The target was a MIP18 family-like domain-containing protein from a Spirochaetales bacterium, possibly a single domain of it. Its site ran from an exposed strand edge, across loops bearing acidic residues, to a largely hydrophobic helix face. The binder was an 84-residue minibinder that met this site with a short strand and two helices.

Target sequence: MTEEMKRKIDSVLERVKDPETFRSVAELGLVGKVSYSEKEKKLLVVLDIEEPRHPCFVCGVVTATIRRSLMRDLKAEFEKEFPALTVEVV

Starting design: NEDEEENGGAKVRNLRPGGRKQRLKRKLLFALMRIKYFKRLLRKVKRMAGEDDKRAKRLIKEIRAAIRRYKRRARRLRRLIAAN

Predicted structure:
């Protein structure tokens, strides 16, 4: 993974914000790893969002909403930085 | 910065640097911010609810439960951080 690619990844992680707290995904540690496959031309972004065991209904609704928002925003921002790559957020 | 691994021809960047203690501190921060969020939400629901609003009362109960669960998580995380 090139140094330029690492800087682009860091830039995305610093500007994508958690919608409820307005803190970056980098600050809150909400992305666990980023995997790049040159062969597949694919960038895989793996989320790390903390959930309590057996969350209540409201906990689950808020977590799902935040997850959906982050997946959308991360995919969009990574696609802007890497237009030749297929971006998947899980 | 983060460690880079090669795994089956893919290059992987692990974004959980600083070992276990630093990961636990980030999880604690997230739990604390969730508690603050739910406390703000609780105040909003209470202000908007009519006195005999059964749906609002159920939502208030659920938000209070969420706050309790994240408070328990935060206490557990503090203990784990202190042990490391």
């Amino acid at each position: 993974m090139t140094e330029e690619m690492k800087r682009k990844i860091d830039s995305v992680l610093e500007r994508v914000k958690d919608p409820e707290t307005f803190r970056s995904v980098a600050e809150l540690g909400l992305v666990g790893k980023v995997s790049y496959s040159e062969k597949e031309k694919k960038l895989l972004v793996v989320l790390d969002i903390e959930e309590p065991r057996h969350p209540c209904f409201v906990c689950g609704v808020v977590t799902a909403t935040i997850r959906r928002s982050l997946m959308r925003d991360l995919k969009a921002e990574f696609e802007k930085e890497f237009p030749a790559l297929t971006v998947e957020v899980v | 910065n983060e460690d880079e691994e090669e795994n089956g021809g893919a290059k992987v960047r692990n974004l959980r640097p600083g070992g276990r203690k630093q990961r636990l501190k980030r999880k604690l921060l997230f739990a604390l911010m969730r508690i603050k969020y739910f406390k703000r939400l609780l105040r909003k629901v209470k202000r908007m609810a009519g006195e005999d609003d059964k749906r609002a009362k159920r939502l208030i109960k659920e938000i209070r439960a969420a706050i309790r669960r994240y408070k328990r998580r935060a206490r557990r995380l503090r203990r784990l951080i202190a042990a490391n």

All structures and outcomes here were computed, and none was tested in the laboratory. Every change was made in the binder and judged against the parent sequence, the best design up to that point.

## Mutant 1

R13K+F30M+Y37F+F38Q ranked worse than the parent sequence. No reliable placement was found, so the cause remained open. In the parent, the binder's strand residue Arg13 had formed a salt bridge with target Asp10, while Phe30, Tyr37 and Phe38 on its first helix had covered target residues including Leu30, Val58 and Val62.

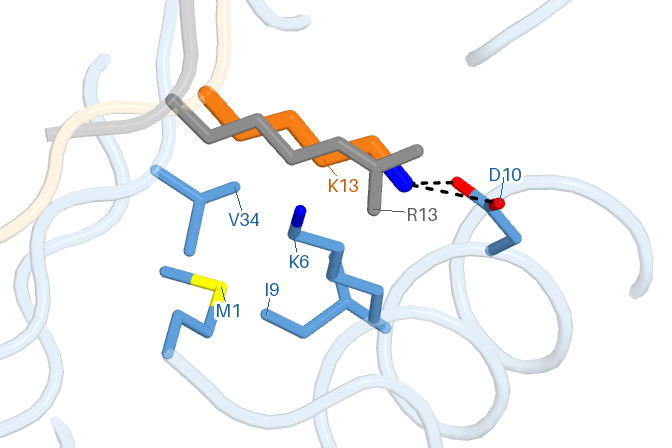
R13K near target Lys6, Asp10 and Val34, with the old side chain in gray, the new one in orange and target residues in blue. Each close-up shows one of several predicted models, with close polar atoms joined by dashes; the text counts only contacts that most of the models share.

## Mutant 2

E4D+R13Y+R16K+L59Q left computed binding about level. Binder Tyr13 replaced the salt bridge to target Asp10 with a hydrogen bond and also reached Ile9, suggesting that a positive charge was optional there. Binder Asp4 and Lys16 lost their predecessors' salt bridges to target Lys6 and Asp48.

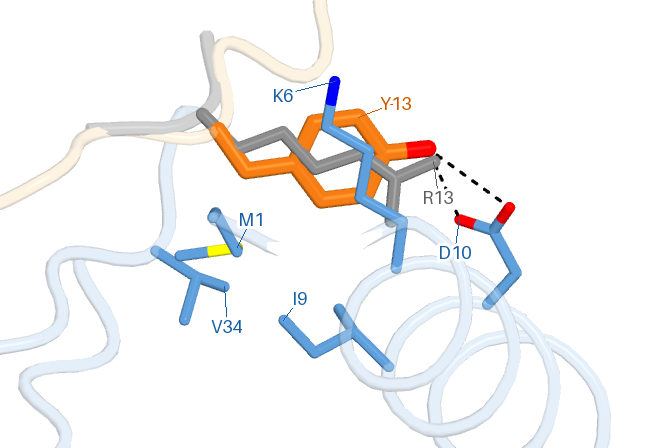
R13Y beside target Met1, Lys6, Ile9 and Asp10.

## Mutant 3

With V12Y+R26Y+M33Q+R69M, the ranking hardly moved. On the binder's strand, Tyr12 touched target Ser35 but gave up Lys33. Binder Tyr26 spread along the target loop around Leu28, Gln33 added target Arg23, and Met69 traded a hydrogen bond for nonpolar contact with target Pro52 and Cys59.

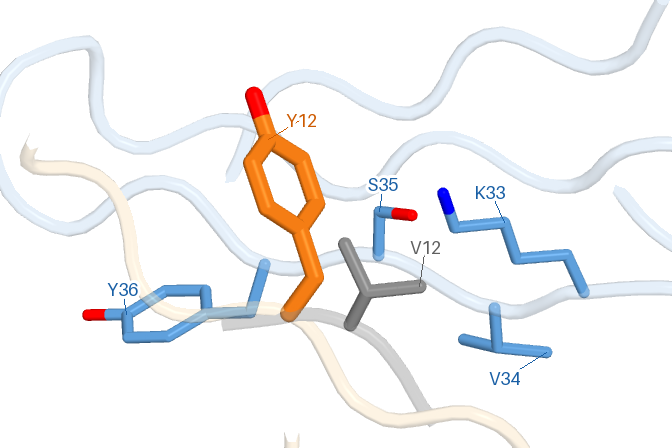
V12Y against the target strand from Lys33 to Tyr36.

## Mutant 4

F30R+R73V made no clear difference to the modelled interface. Where binder Phe30 had rested against target Leu30 and Ile49, arginine hydrogen-bonded to the backbone of Leu28 and Gly29 and paired with Asp48, so this spot apparently accepted polar groups. Binder Val73, on the second helix, lost the salt bridge to target Glu50.

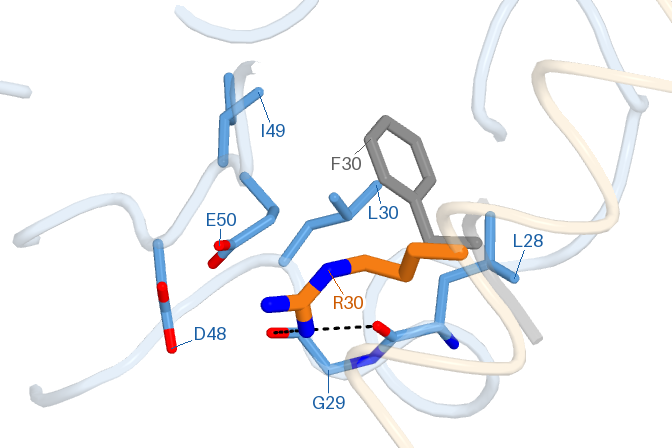
F30R among target Leu28, Gly29, Leu30 and Asp48.

## Mutant 5

K11E+K27P+R34K+L59S was predicted to destabilize the complex, and the model could not position the binder with confidence. Proline removed binder Lys27's salt bridge to target Glu50 and may have distorted the first helix. The shorter Lys34 might also have missed target Thr63, but neither idea was tested alone.

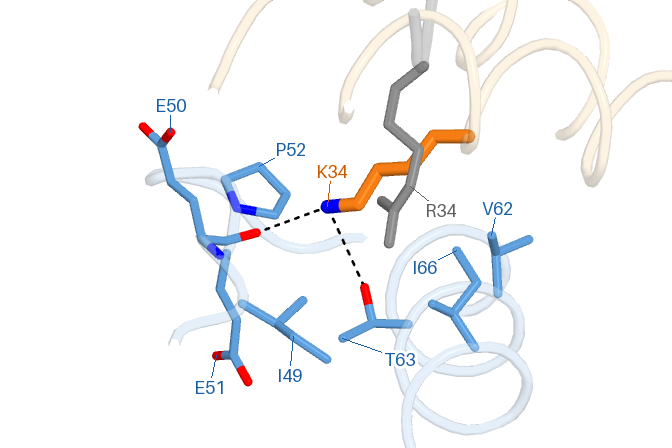
R34K near target Val62, Thr63 and Ile66.

## Mutant 6

Computed binding went up sharply with E4V+R34Y, which became the parent sequence. Binder Tyr34 kept arginine's hydrogen bond to target Thr63 and its contact with Ile66, and added Val62. A ring tipped with a hydroxyl plausibly suited this hydrophobic face with its embedded threonine. Binder Val4 lost the salt bridge to target Lys6, while Arg26 gained bonds to target Gly29 and Asp48. Tyr34 seemed the likelier contributor, though the changes were never separated.

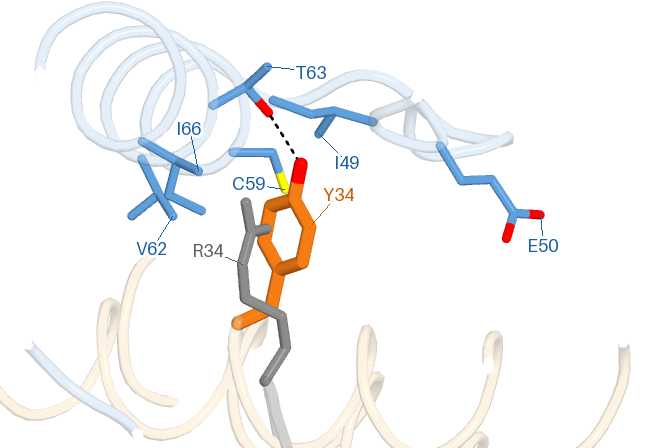
R34Y facing target Val62, Thr63 and Ile66.

## Mutant 7

The modelled interface deteriorated with R16N+F38M. In the binder's loop, Asn16 exchanged a salt bridge to target Asp48 for hydrogen bonds to Asp48 and Gly29, and binder Arg26 lost its bonds to both. Met38 touched the same target residues as phenylalanine. Weaker charge pairing may have contributed, but the contacts did not settle the cause.

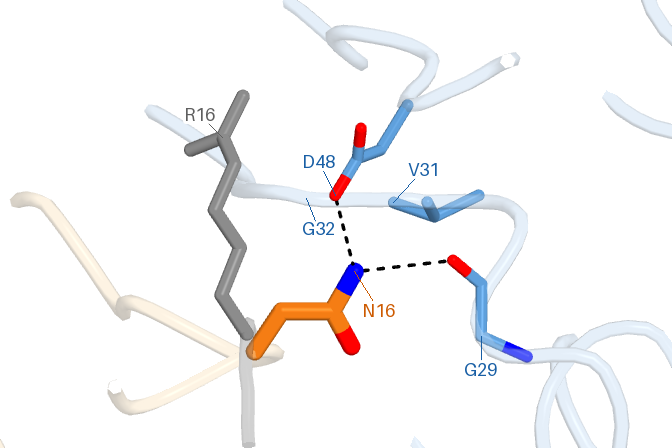
R16N next to target Gly29 and Asp48.

## Mutant 8

R13A+Y37D ranked far worse. Binder Ala13 kept the backbone pairing with target Val34 but lost its contacts with Met1, Lys6 and Asp10. Binder Tyr37 had hydrogen-bonded to target Asp18, whereas aspartate put a negative charge beside both Asp18 and Glu20. Lost packing and repulsion probably both played a part.

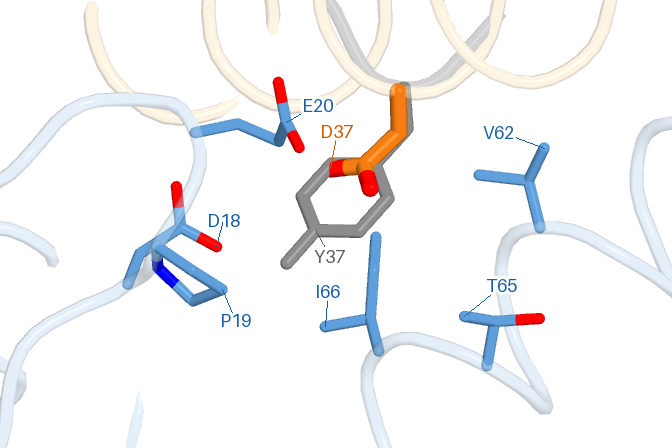
D37 from the Y37D change, with target Asp18, Glu20, Val62 and Ile66.

## Mutant 9

A10L+Y37F+R69Q+R73M ranked about the same as the parent sequence, although the binder shifted on the target. Its Phe37 lost the hydrogen bond to target Asp18 and retained only Glu20. New contacts may have compensated: binder Leu10 met target Ser37, and Gln69 and Met73 settled against the target loop around Pro52.

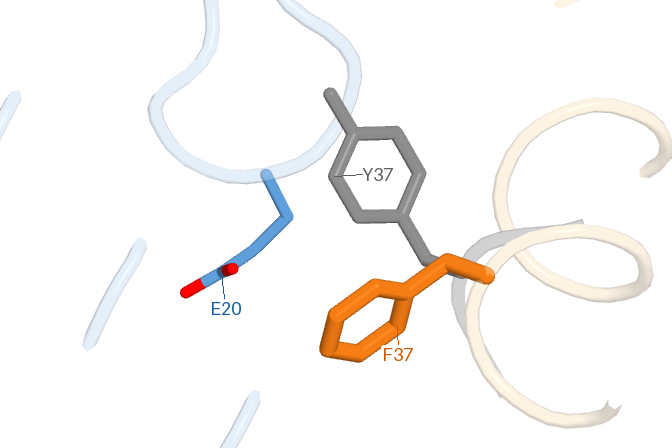
Y37F beside target Glu20, with the old binder laid onto the new pose.

## Mutant 10

V12S+M33R was predicted to diminish binding greatly, and no dependable pose emerged. Binder Val12 had lain against target Lys33 and Ser35, and Met33 against Asp18 and Thr21. Serine favors strands less than valine does, and arginine may have been hard to bury, but these remained guesses.

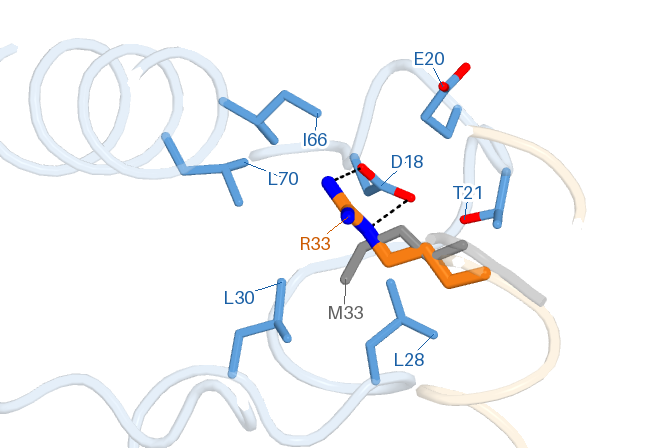
M33R amid target Asp18, Thr21, Leu28 and Ile66.

## Mutant 11

Computed binding went down steeply with E6K+K27R+Y34W+R40E. Binder Trp34 reached target Pro52 and Cys59 but lost Ile66 and the hydrogen bond to Thr63. Binder Glu40 turned a salt bridge with target Glu20 into a like-charge encounter, and Arg27 no longer formed one with target Glu50. Any of these losses could have contributed.

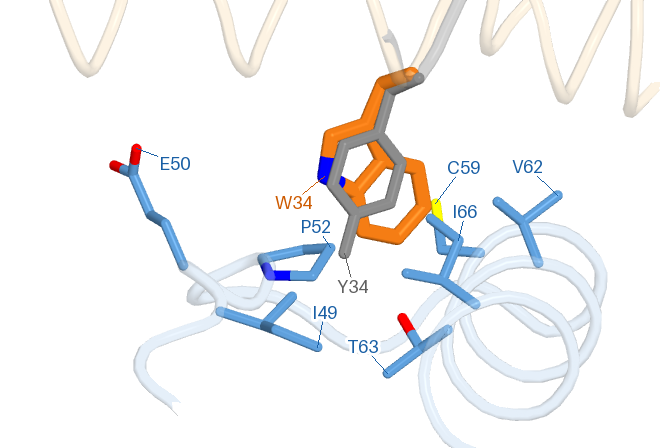
Y34W near target Pro52, Cys59, Val62 and Thr63.

## Mutant 12

V12R+R16K was predicted neither to boost nor to diminish binding. Binder Arg12 only grazed the target strand, and Lys16 preserved the salt bridge to target Asp48. Binder Arg26 lost its bonds to target Gly29 and Asp48, which suggested they were dispensable.

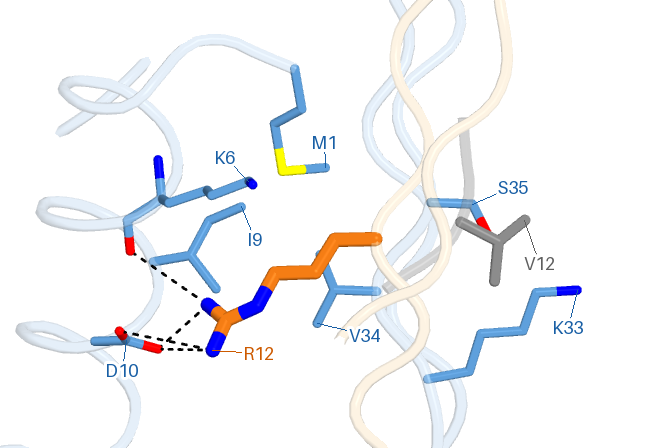
V12R alongside target Met1, Lys33 and Ser35.

## Mutant 13

The modelled interface held steady with F30V+I63A. Binder Val30 touched only target Leu28, leaving Leu30 and the stretch from Asp48 to Glu50, while Ala63 drew back from target Val58. The bulk of the original side chains appeared to add little.

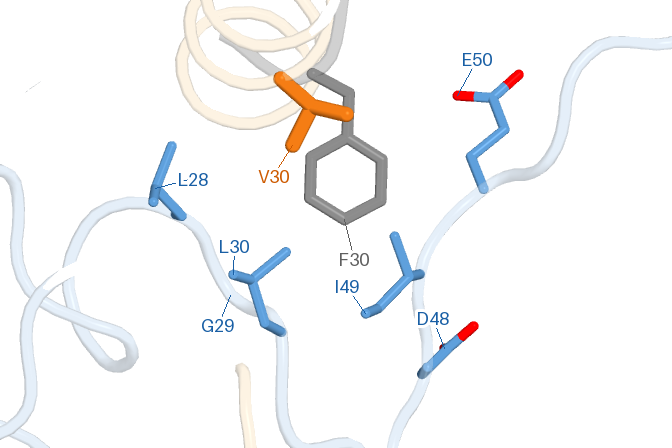
F30V near target Leu28, Leu30 and Ile49.

## Mutant 14

E2S+L15F had no clear effect on computed binding. Binder position 2 stayed clear of the target. Phe15 kept the backbone hydrogen bond to target Gly32 and extended to Leu13, Lys33 and Val34, so the larger ring fitted without an evident gain.

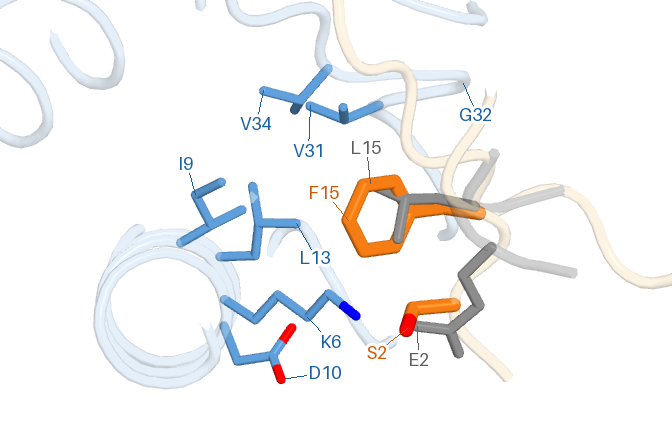
L15F and E2S, shown with target Leu13, Val31, Gly32 and Val34.

## Mutant 15

R13K+R26Q+F30V+F38T ranked level with the parent sequence. Binder Lys13 maintained the salt bridge to target Asp10 and the pairing with Val34. Gln26 and Val30 both touched target Leu28, and Thr38 only skimmed target Val58 and Val62. In this background, the binder did not seem to need a ring at 30 or 38.

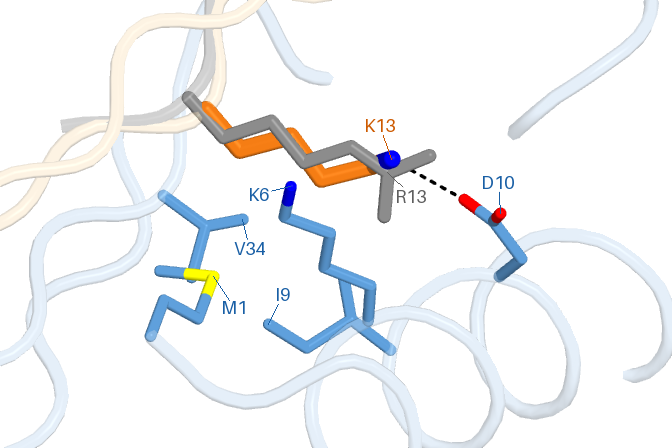
R13K with target Met1, Ile9, Asp10 and Val34.

## Mutant 16

Predicted stability was essentially unchanged by L15V+R16T+R26Y+F38L. Binder Val15 still paired with target Gly32, Thr16 hydrogen-bonded to the backbone of target Val31, and Leu38 kept only target Val62. Neither Thr16 nor Tyr26 formed a salt bridge with target Asp48, arguing against a strict need for one.

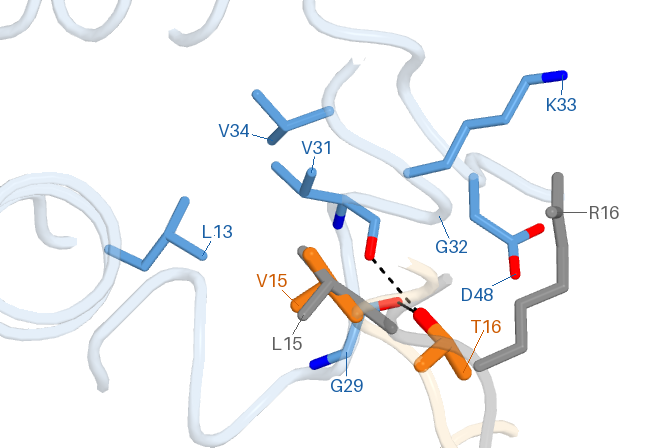
L15V and R16T near target Leu13, Val31, Gly32 and Asp48.

## Mutant 17

R13Y+R16N+F30Q+F38L was predicted to boost binding and replaced the parent sequence. Binder Gln30 hydrogen-bonded to the backbone of target Leu28, Gly29, Asp48 and Glu50, its amide able both to donate and to accept. Binder Asn16 bonded to target Gly29 and Asp48, Tyr13 to target Asp10, and Leu38 rested on target Val62. Only F30Q had not appeared in an earlier level or worse mutant, which made it an attractive explanation, but the gain belonged to the combination.

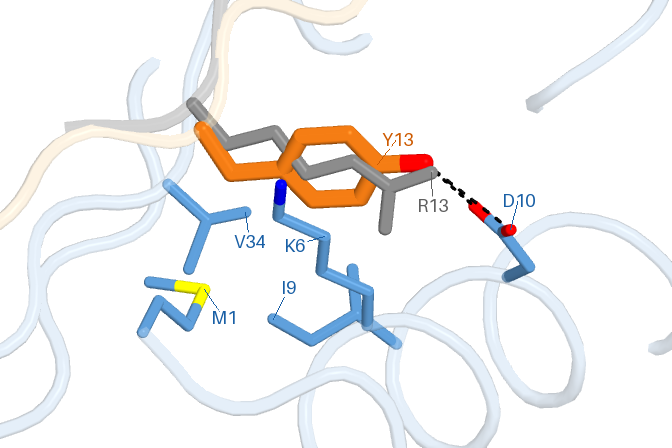
R13Y against target Met1, Lys6, Ile9 and Asp10.

## The resulting design

The best design was mutant 17, carrying E4V+R13Y+R16N+F30Q+R34Y+F38L. It ranked far better than the start and had a confidently predicted interface.

Final sequence: NEDVEENGGAKVYNLNPGGRKQRLKRKLLQALMYIKYLKRLLRKVKRMAGEDDKRAKRLIKEIRAAIRRYKRRARRLRRLIAAN

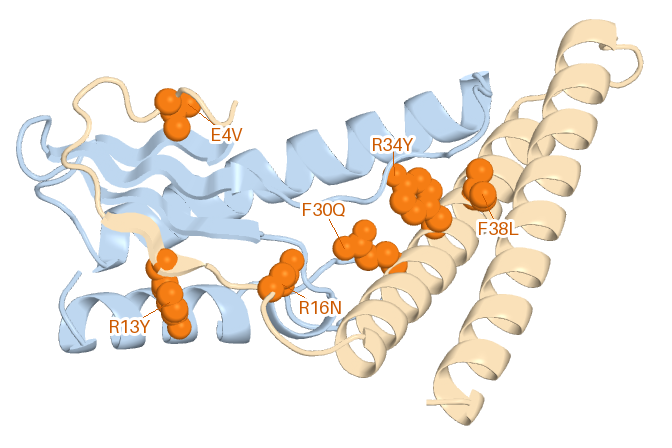
The final complex, with the target in pale blue, the binder in pale orange and side chains differing from the start as orange spheres.

The predictions favored a binder whose positions 11, 13 and 15 paired by backbone with target Tyr36, Val34 and Gly32. Position 13 suited a long side chain able to bond with target Asp10 (tyrosine, arginine or lysine), and position 15 a hydrophobic one. On the first helix, they favored Tyr34 against target Val62, Thr63 and Ile66, flanked by Met33 and by Tyr37, whose hydroxyl reached target Asp18. The best design placed neutral amides at 16 and 30 against the target loops around Gly29 and Asp48, and kept Lys27 and Arg40 paired with target Glu50 and Glu20. Binder positions 26 and 38 tolerated varied side chains.

The clearest thing to avoid was an acidic residue at binder position 37 or 40, beside target Asp18 and Glu20. Ser12, Ala13, Pro27, Arg33 and Trp34 in the binder also appeared only in mutants that ranked worse, although each came with other changes.